# An antibody Fv against peptidyl-tRNA hydrolase

The target is peptidyl-tRNA hydrolase from Methanosarcina acetivorans.

Target (residues written without a prefix): MSEYKQCIVTRDDLKLSKGKFAVQVAHAALSAAEWASKSDLEKWKEGGQKKIVLRVPTIKDLYELKEKARREGLPTALIQDAGLTEIPAGTVTVLGIGPAKEEVIDKVTRDLKLV

Starting Fv (heavy chain H: and light chain L:, each numbered sequentially): VH: QVQLQQSGPRLVRPSQTLSLTCAISGDSVSSIPSAWSWIRQSPSRGLEWLGRTYYKSRWHDDYAVSVKSRITVNPDTSRNQFTLQLNSVTPEDTALYYCARGERDGGGVVILFDYWGQGTLVTVSS VL: QSALTQPASVSGSPGQSITISCTGTSSFSIANTAVSWYQQHPDKAPKVLLYEDFFRASGVSSRFSGSKSGNTASLTISGLQAEDQADYHCSSHAGGGRIVFGGGTKLTVL

Folding the sequences together gives this model.
């Protein structure tokens, strides 16, 4: 069973308006997917582009997850806000992980809570 | 294993163009996830990031605001190198110039510079 | 001048621990960015020590550790040794893919 998914990880310690949150998740999804292998990307698309949005308490947790994902060879995208809005320029907002095989993604994200 | 070897002139006259080259071994200038930067250092300004180039489907560049009107960073895949071109130099551009490799992810942020060239001291004077 | 403020110099004796600070401004905060630290010996290129606030680069001694609280990042060197005498630079990413460096700190080991 070779299902494919992408995880977007958000931080609880950053308050974003509903629209800003949605845009940051969208940035992470697109930017991480651009770094996936062609094979993983195609299989993920064929499977309906499954995405799961997860949450962690702090920015430190995002950095730890990114490092863990890189060790597993997973594509990542650490997203920064442009600073045209309610938060400072360069603010790290969300982390995209994958797309990749579900079993590899689970090694990094298994214990995280849904948004 | 990655090595960056710099070359270029050490004296440039005011109003001319400063040109430096960084030759890469142990990696490719078009490799993912690498980004290729120029950074300079002077006693008055310390370390100053100038700009970078990197490949993702096409060539991208980012430049520091302070030099954006005068700078170009160019990749050369056939020679596996990248260059700095800084136009209209003044004595304030006198500095020790480094090339450096940075690691980035899909978000485009270069978090660290893990390999540096040996440095080239460029003096701008009449 | 620099958007990141570091003390110009710090000193310590062999075996002691020292801390070097790196503070953003009100208009350029590092609370929500990734800070890196570099060591630079005289006449040498900088060498990365830490990235993403507290991860050590490959081959870097565990005597080097990082932390960040609010708008201030810190590099701590424990068990100070003579070879730690060098310049130390912090950096942070800024919007638009840009990078800024602190003004640098000269560490003297007495």
């Amino acid at each position: 069973m070779s299902e494919y998914k992408q995880c977007i990880v958000t931080r609880d310690d950053l308050k974003l308006s509903k629209g800003k949150f949605a845009v940051q998740v969208a940035h992470a999804a697109l930017s991480a997917a651009e770094w996936a292998s062609k094979s993983d990307l195609e299989k993920w698309k064929e499977g309906g582009q499954k995405k799961i949005v997860l949450r962690v308490p702090t920015i430190k947790d995002l950095y730890e997850l990114k490092e863990k994902a890189r060790r597993e060879g997973l594509p990542t995208a650490l997203i920064q806000d442009a600073g045209l809005t309610e938060i400072p320029a360069g603010t790290v907002t969300v982390l995209g992980i994958g797309p990749a095989k579900e079993e590899v993604i689970d090694k990094v994200t298994r214990d995280l809570k849904l948004v | 294993q990655v090595q960056l070897q710099q070359s270029g002139p050490r004296l440039v006259r005011p109003s001319q163009t400063l040109s430096l080259t960084c030759a890469i071994s142990g990696d490719s200038v078009s490799s993912i996830p690498s980004a290729w930067s120029w950074i300079r250092q002077s006693p008055s300004r310390g370390l100053e990031w100038l700009g970078r180039t990197y490949y993702k489907s096409r060539w991208h560049d980012d430049y520091a605001v302070s030099v954006k009107s005068r700078i170009t960073v160019n990749p050369d895949t056939s020679r596996n190198q990248f260059t700095l071109q800084l136009n209209s130099v003044t004595p304030e551009d006198t500095a020790l110039y480094y090339c450096a490799r940075g690691e980035r992810d899909g978000g485009g942020v270069v978090i660290l510079f893990d390999y540096w060239g040996q440095g080239t001291l460029v003096t701008v004077s009449s | 001048q620099s958007a990141l403020t570091q003390p110009a110099s710090v000193s310590g004796s062999p075996g002691q621990s020292i801390t070097i600070s790196c503070t953003g401004t009100s208009s350029f905060s590092i609370a929500n960015t990734a800070v890196s630290w570099y060591q630079q010996h005289p006449d040498k290129a900088p060498k990365v020590l830490l990235y993403e606030d507290f991860f050590r680069a490959s081959g870097v001694s565990s005597r080097f550790s990082g932390s960040k609280s609010g708008n201030t990042a810190s590099l701590t060197i424990s068990g100070l040794q003579a070879e730690d005498q060098a310049d130390y630079h912090c950096s942070s990413h800024a919007g638009g893919g840009r990078i800024v460096f602190g003004g640098g700190t000269k560490l003297t080991v007495l």

All structures here are computed, and every effect on binding is a prediction rather than a measurement.

## Trial 1: H:P33→A, L:N32→D and L:H93→D

H:P33 rests on the target's W35. L:N32 hydrogen-bonds to R11, and L:H93 to Q80. Together, the replacements are predicted to leave affinity about as it is, so the starting Fv remains the working design.

L:D32 forms a salt bridge with R11, but H:A33 only grazes W35, and L:D93 holds Q80 through its backbone. Gains and losses may cancel.

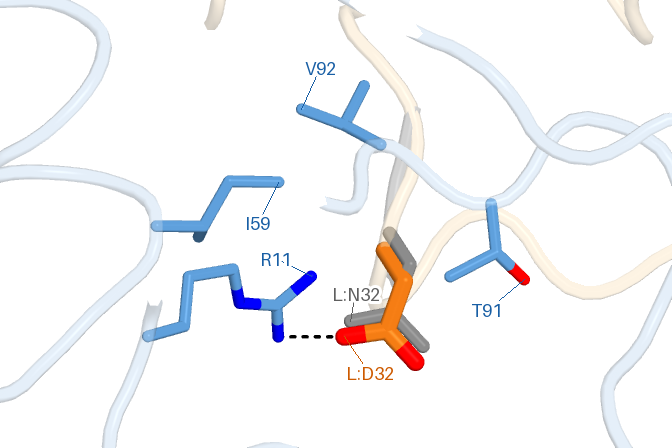
L:N32→D near R11, T91 and V92, with the old side chain gray, the new one orange and target residues blue. Here and below, any dashes link polar atoms that lie close in one sampled model; a bond that most other predictions lack is treated as absent in the text.

## Trial 2: H:D105→S, L:A34→M and L:H93→S

H:D105 forms a salt bridge with K66 and hydrogen-bonds to T76 and the L78 backbone. L:A34 contacts Y63, and L:H93 bonds to Q80. This variant is expected to bind less tightly than the working design.

L:M34 reaches L78 and L:S93 keeps a bond to Q80, but H:S105 makes only glancing contacts. Losing the carboxylate's network is the likeliest cause, though it is not tested alone.

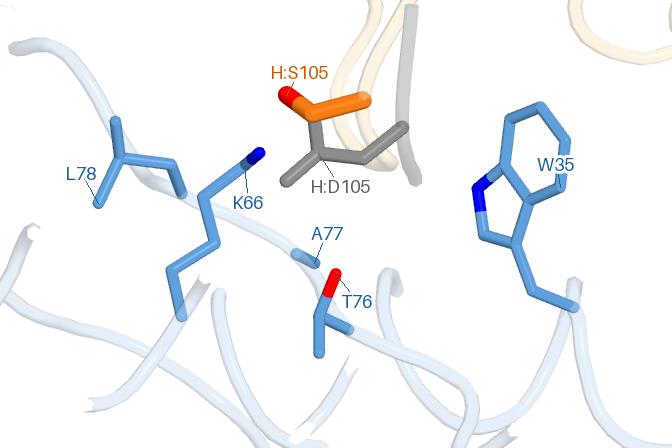
H:D105→S near K66, T76, A77 and L78.

## Trial 3: H:K56→A, L:T33→Y and L:F54→L

H:K56 lies against E34, the L:T33 backbone bonds to Y63, and L:F54 covers K60, Y63 and E64. Predicted binding is greatly weakened relative to the working design.

The complex cannot be modelled reliably, so no contacts are available to explain the loss.

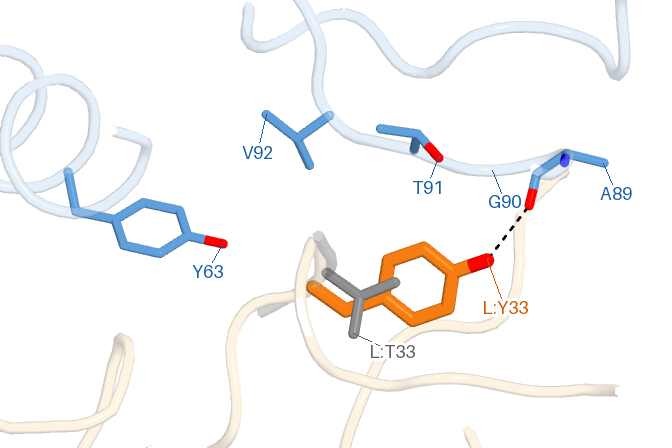
L:T33→Y near Y63, G90, T91 and V92.

## Trial 4: L:H93→L

L:H93, in CDR-L3, hydrogen-bonds to Q80. Its replacement improves predicted affinity, and the variant becomes the working design.

L:L93 lightly brushes Q80, A89, G90 and V92. The L:A94 backbone now bonds to Q80, while H:D105 loses its salt bridge. Leucine may suit the largely nonpolar loop residues better than histidine does, although such light contacts explain the gain only partly.

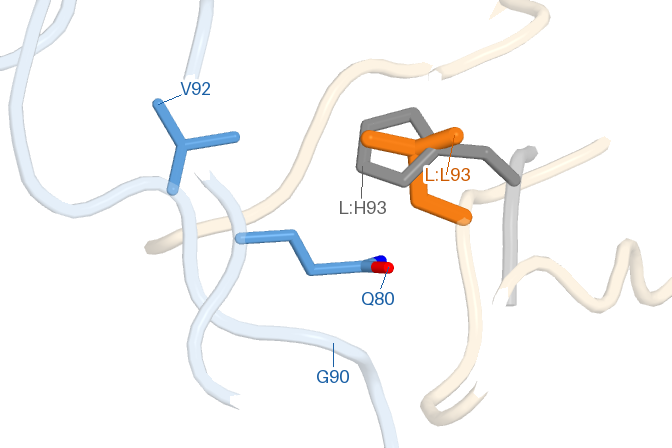
L:H93→L near Q80, G90 and V92.

## Trial 5: H:I32→K, L:A31→G and L:F55→Y

H:I32 rests on W35, L:A31 grazes I59, and L:F55 spans Y63, E64 and E67. The variant is expected to bind about as well as the working design and is not kept.

H:K32 retains W35 and adds a hydrogen bond to the E34 backbone. Y63 loses contact with L:Y55 but gains L:D53, and the L:A94 bond to Q80 disappears. These exchanges may balance.

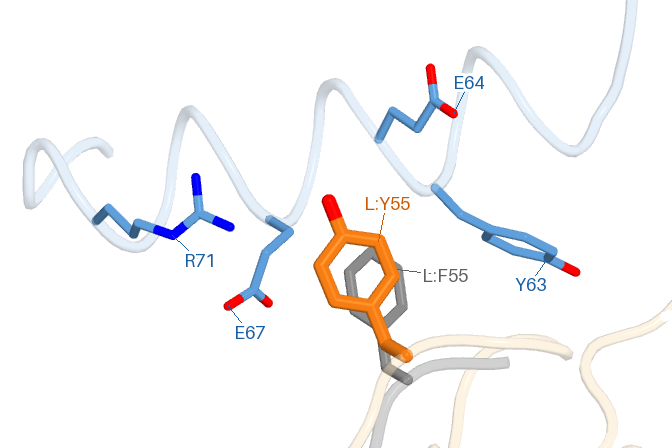
L:F55→Y near Y63, E64, E67 and R71.

## Trial 6: H:P33→R, L:A34→L and L:F55→Y

H:P33 touches W35, while L:A34 and L:F55 both meet the helix bearing Y63. Computed binding falls far below that of the working design.

H:R33 still touches W35, L:L34 extends to L78 and V92, and L:Y55 keeps the helix contacts. The L:A94 bond to Q80 is lost, as in trial 5, so contacts hardly explain the drop. Proline may help to shape CDR-H1, though alanine there appears tolerable in trial 1.

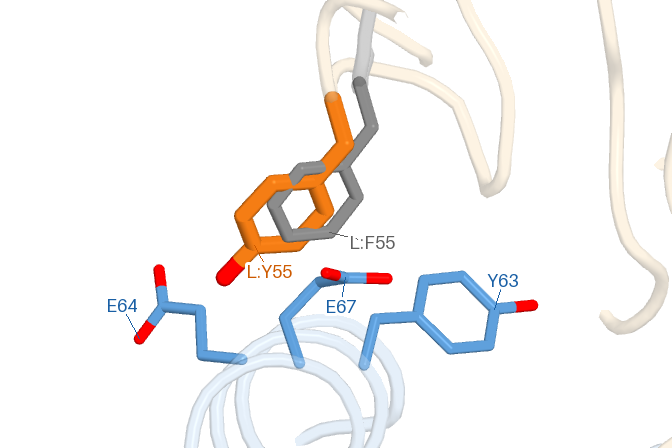
L:F55→Y near Y63, E64 and E67.

## Trial 7: H:I32→K, L:A31→G and L:A34→L

H:I32 contacts W35, L:A31 brushes I59, and L:A34 meets Y63 through packing and a backbone hydrogen bond. The replacements raise predicted affinity, and all three enter the working design.

H:K32 and L:G31 keep the old contacts, and L:L34 leans on Y63 without the hydrogen bond. L:D53 and L:Y51 gain packing against Y63 and E67 respectively, and H:D105 regains its salt bridge. A closer fit along this helix may explain the gain, though no single replacement can be credited. Leucine at L:34 is thus unlikely to be the sole cause of trial 6's loss.

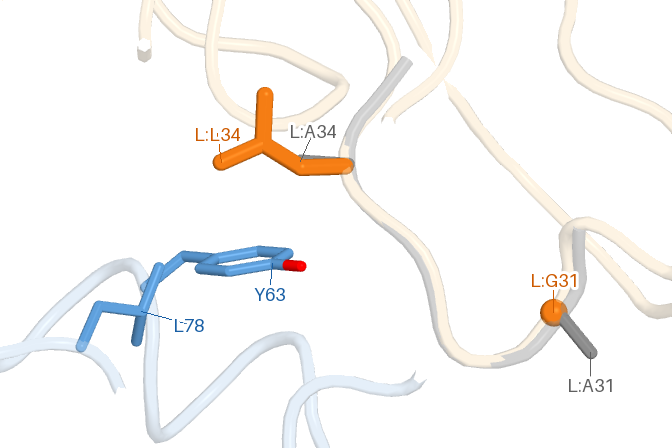
L:A34→L and L:A31→G, shown with Y63 and L78.

## Trial 8: H:E103→W, L:N32→W and L:A94→I

H:E103 just reaches R70. L:N32 touches T91 and bonds to R11 and the V92 backbone, and the L:A94 backbone bonds to Q80. This variant is expected to bind far less tightly than the working design.

No dependable binding geometry emerges. All three side chains grow, so crowding is plausible, perhaps most where tryptophan replaces the small, well-connected asparagine.

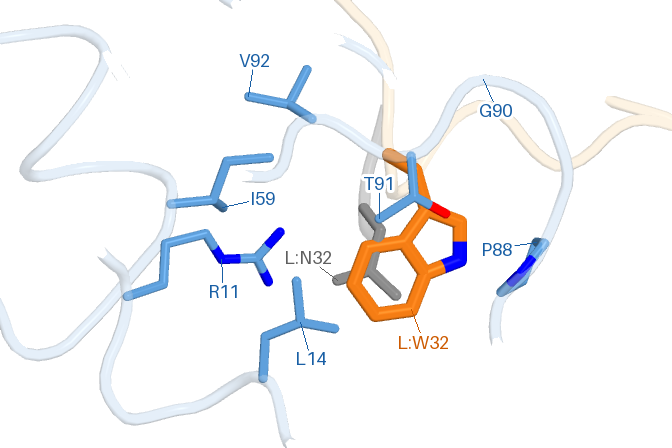
L:N32→W near R11, I59, T91 and V92.

## Trial 9: L:E52→W

L:E52 touches Y63 and pairs with K66, but sits near the like charge of E67. Predicted binding is slightly weakened, and the working design stands.

L:W52 spreads over K66, E67 and R70, while H:D105 loses packing against K66 and L78. The broad ring and relief of repulsion may nearly repay the lost salt bridge.

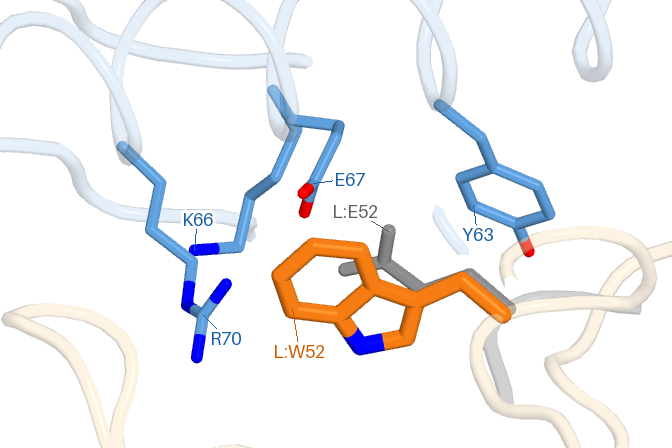
L:E52→W near Y63, K66, E67 and R70.

## Trial 10: H:E103→P, L:N32→D and L:L93→T

H:E103 grazes R70 and L:N32 bonds to R11. In the working design, L:L93 now lies against G90, with a hydrogen bond between their backbones. These replacements sharply weaken predicted affinity.

L:D32 pairs with R11 and L:T93 bonds to Q80, but the Fv shifts, and H:D105 loses its hold on K66 and its bond to T76. H:P103, which makes no lasting contact, may distort CDR-H3, and removing the leucine may add to the cost.

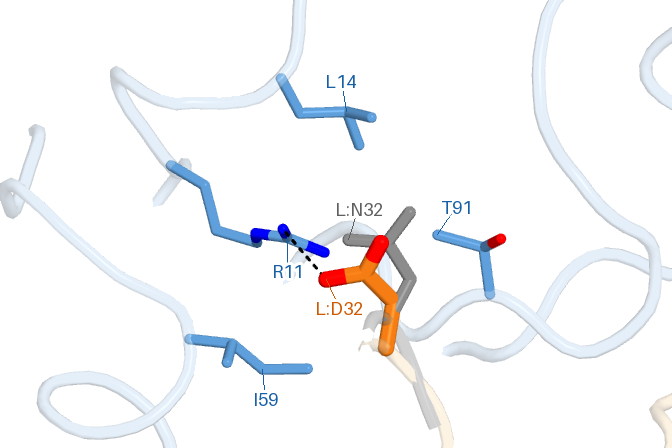
L:N32→D near R11, L14, I59 and T91.

## Trial 11: L:L34→A, L:F54→R and L:L93→H

L:L34 rests on Y63, L:F54 on K60 and E64, and L:L93 on G90. The variant is expected to bind less tightly than the working design.

L:A34 and L:H93 recover their original hydrogen bonds, and L:R54 forms a salt bridge with E64. However, the contacts with K60 and G90 go, as does the H:D105 salt bridge. The new polar bonds apparently do not compensate, consistent with trial 4's preference for leucine.

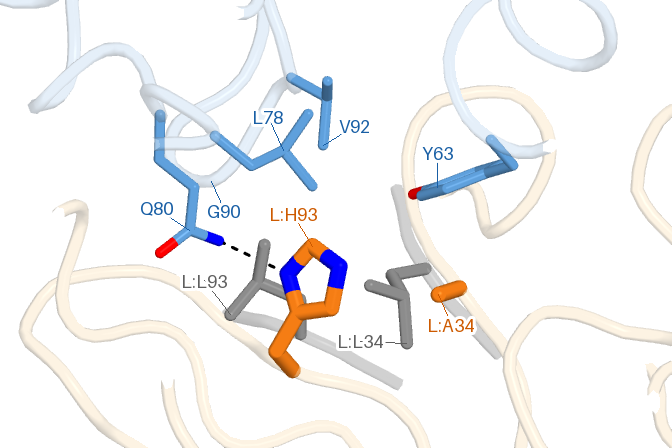
L:L93→H and L:L34→A, shown with Y63, L78, Q80 and G90.

## Trial 12: L:L93→G

L:L93 holds G90 through packing and a backbone hydrogen bond. With glycine, computed binding is weakened relative to the working design.

L:G93 loses both interactions and merely skims Q80, and the neighbouring L:A94 bond disappears. Since even backbone bonds are lost, leucine probably steadies CDR-L3 as well as filling space.

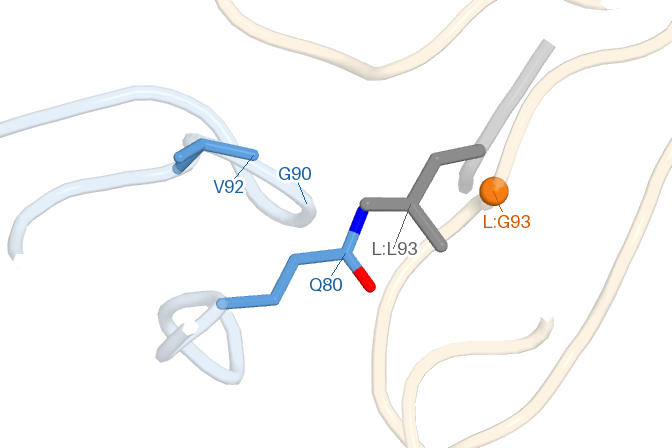
L:L93→G near Q80, G90 and V92.

## Trial 13: L:D53→E

L:D53, in CDR-L2, sits against Y63. Lengthening it by one methylene lowers predicted affinity.

L:E53 still touches Y63, so the local contact does not explain the loss. Elsewhere some contacts form while others with L78, Q80 and A89 break, suggesting that the longer side chain alters how the Fv sits.

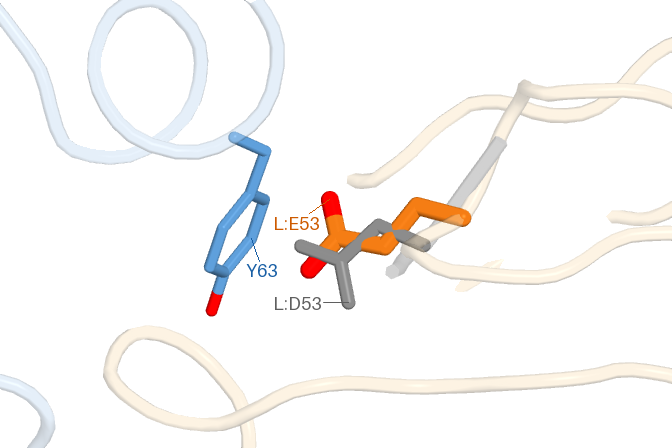
L:D53→E beside Y63.

## Trial 14: H:E103→D

H:E103, in CDR-H3, makes only marginal contact with R70. The aspartate variant is expected to bind less tightly than the working design.

H:D103 is similarly marginal, but H:D105 loses its bond to T76 and L:E52 leaves Y63. As in trial 10, glutamate may matter by supporting the loop that presents H:D105.

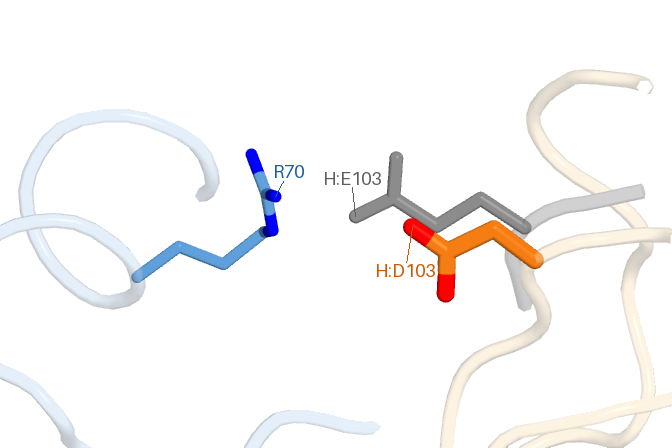
H:E103→D beside R70.

## Trial 15: L:F28→L, L:Y51→F and L:A94→S

L:F28 lies on P88 and A89, the framework residue L:Y51 touches and hydrogen-bonds to E67, and the L:A94 backbone bonds to Q80. Predicted binding improves relative to the working design, and all three replacements are kept.

L:L28 has no lasting contact, but L:S29 now meets P88. L:F51 stays against E67 without the hydrogen bond, L:E52 gains packing there, and L:S94 retains the bond to Q80. These contacts neither clearly explain the gain nor single out a replacement.

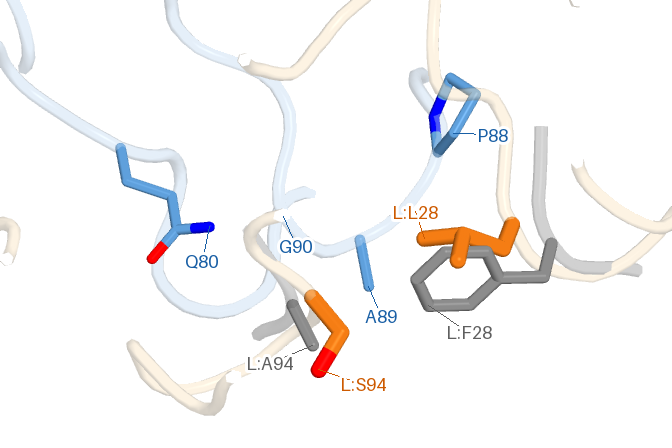
L:A94→S and L:F28→L, shown with Q80, P88, A89 and G90.

## The final design

The best design overall carries H:I32→K, L:F28→L, L:A31→G, L:A34→L, L:Y51→F, L:H93→L and L:A94→S. It is predicted to bind far better than the starting Fv, and its interface is modelled with confidence.

Final Fv: VH: QVQLQQSGPRLVRPSQTLSLTCAISGDSVSSKPSAWSWIRQSPSRGLEWLGRTYYKSRWHDDYAVSVKSRITVNPDTSRNQFTLQLNSVTPEDTALYYCARGERDGGGVVILFDYWGQGTLVTVSS VL: QSALTQPASVSGSPGQSITISCTGTSSLSIGNTLVSWYQQHPDKAPKVLLFEDFFRASGVSSRFSGSKSGNTASLTISGLQAEDQADYHCSSLSGGGRIVFGGGTKLTVL

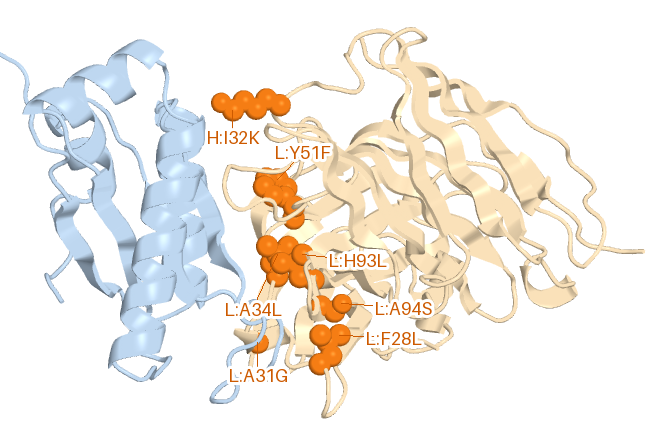
The final complex, with the target pale blue, the binder pale orange and the side chains that differ from the start as orange spheres.

## What the target wants from a binder

Along the target helix from K60 to E67, the predictions favor broad packing from L:L34 and the aromatic rings of L:F51, L:F54 and L:F55, with a short aspartate at L:53 beside Y63. They also favor acidic partners for K66, namely L:E52 and H:D105. The latter ties into the T76 to L78 strand as well, and seems to benefit from glutamate at H:103.

Near Q80 and G90, the best-supported preference is leucine at L:93, which outperforms both histidine and glycine in single replacements. The CDR-L3 backbone can supply the hydrogen bonds to Q80. A compact polar residue at L:32 links R11 and V92, while H:K32, H:P33, H:K56 and H:R104 cover the patch formed by E34 and W35.

The predictions disfavor even the conservative replacements L:D53→E and H:E103→D. On the less direct evidence of combined replacements, they also disfavor large aromatics at L:32 or L:33, arginine at H:33, proline at H:103 and serine at H:105. Overall, they favor preserving packing and loop shape over adding a salt bridge or hydrogen bond at their expense.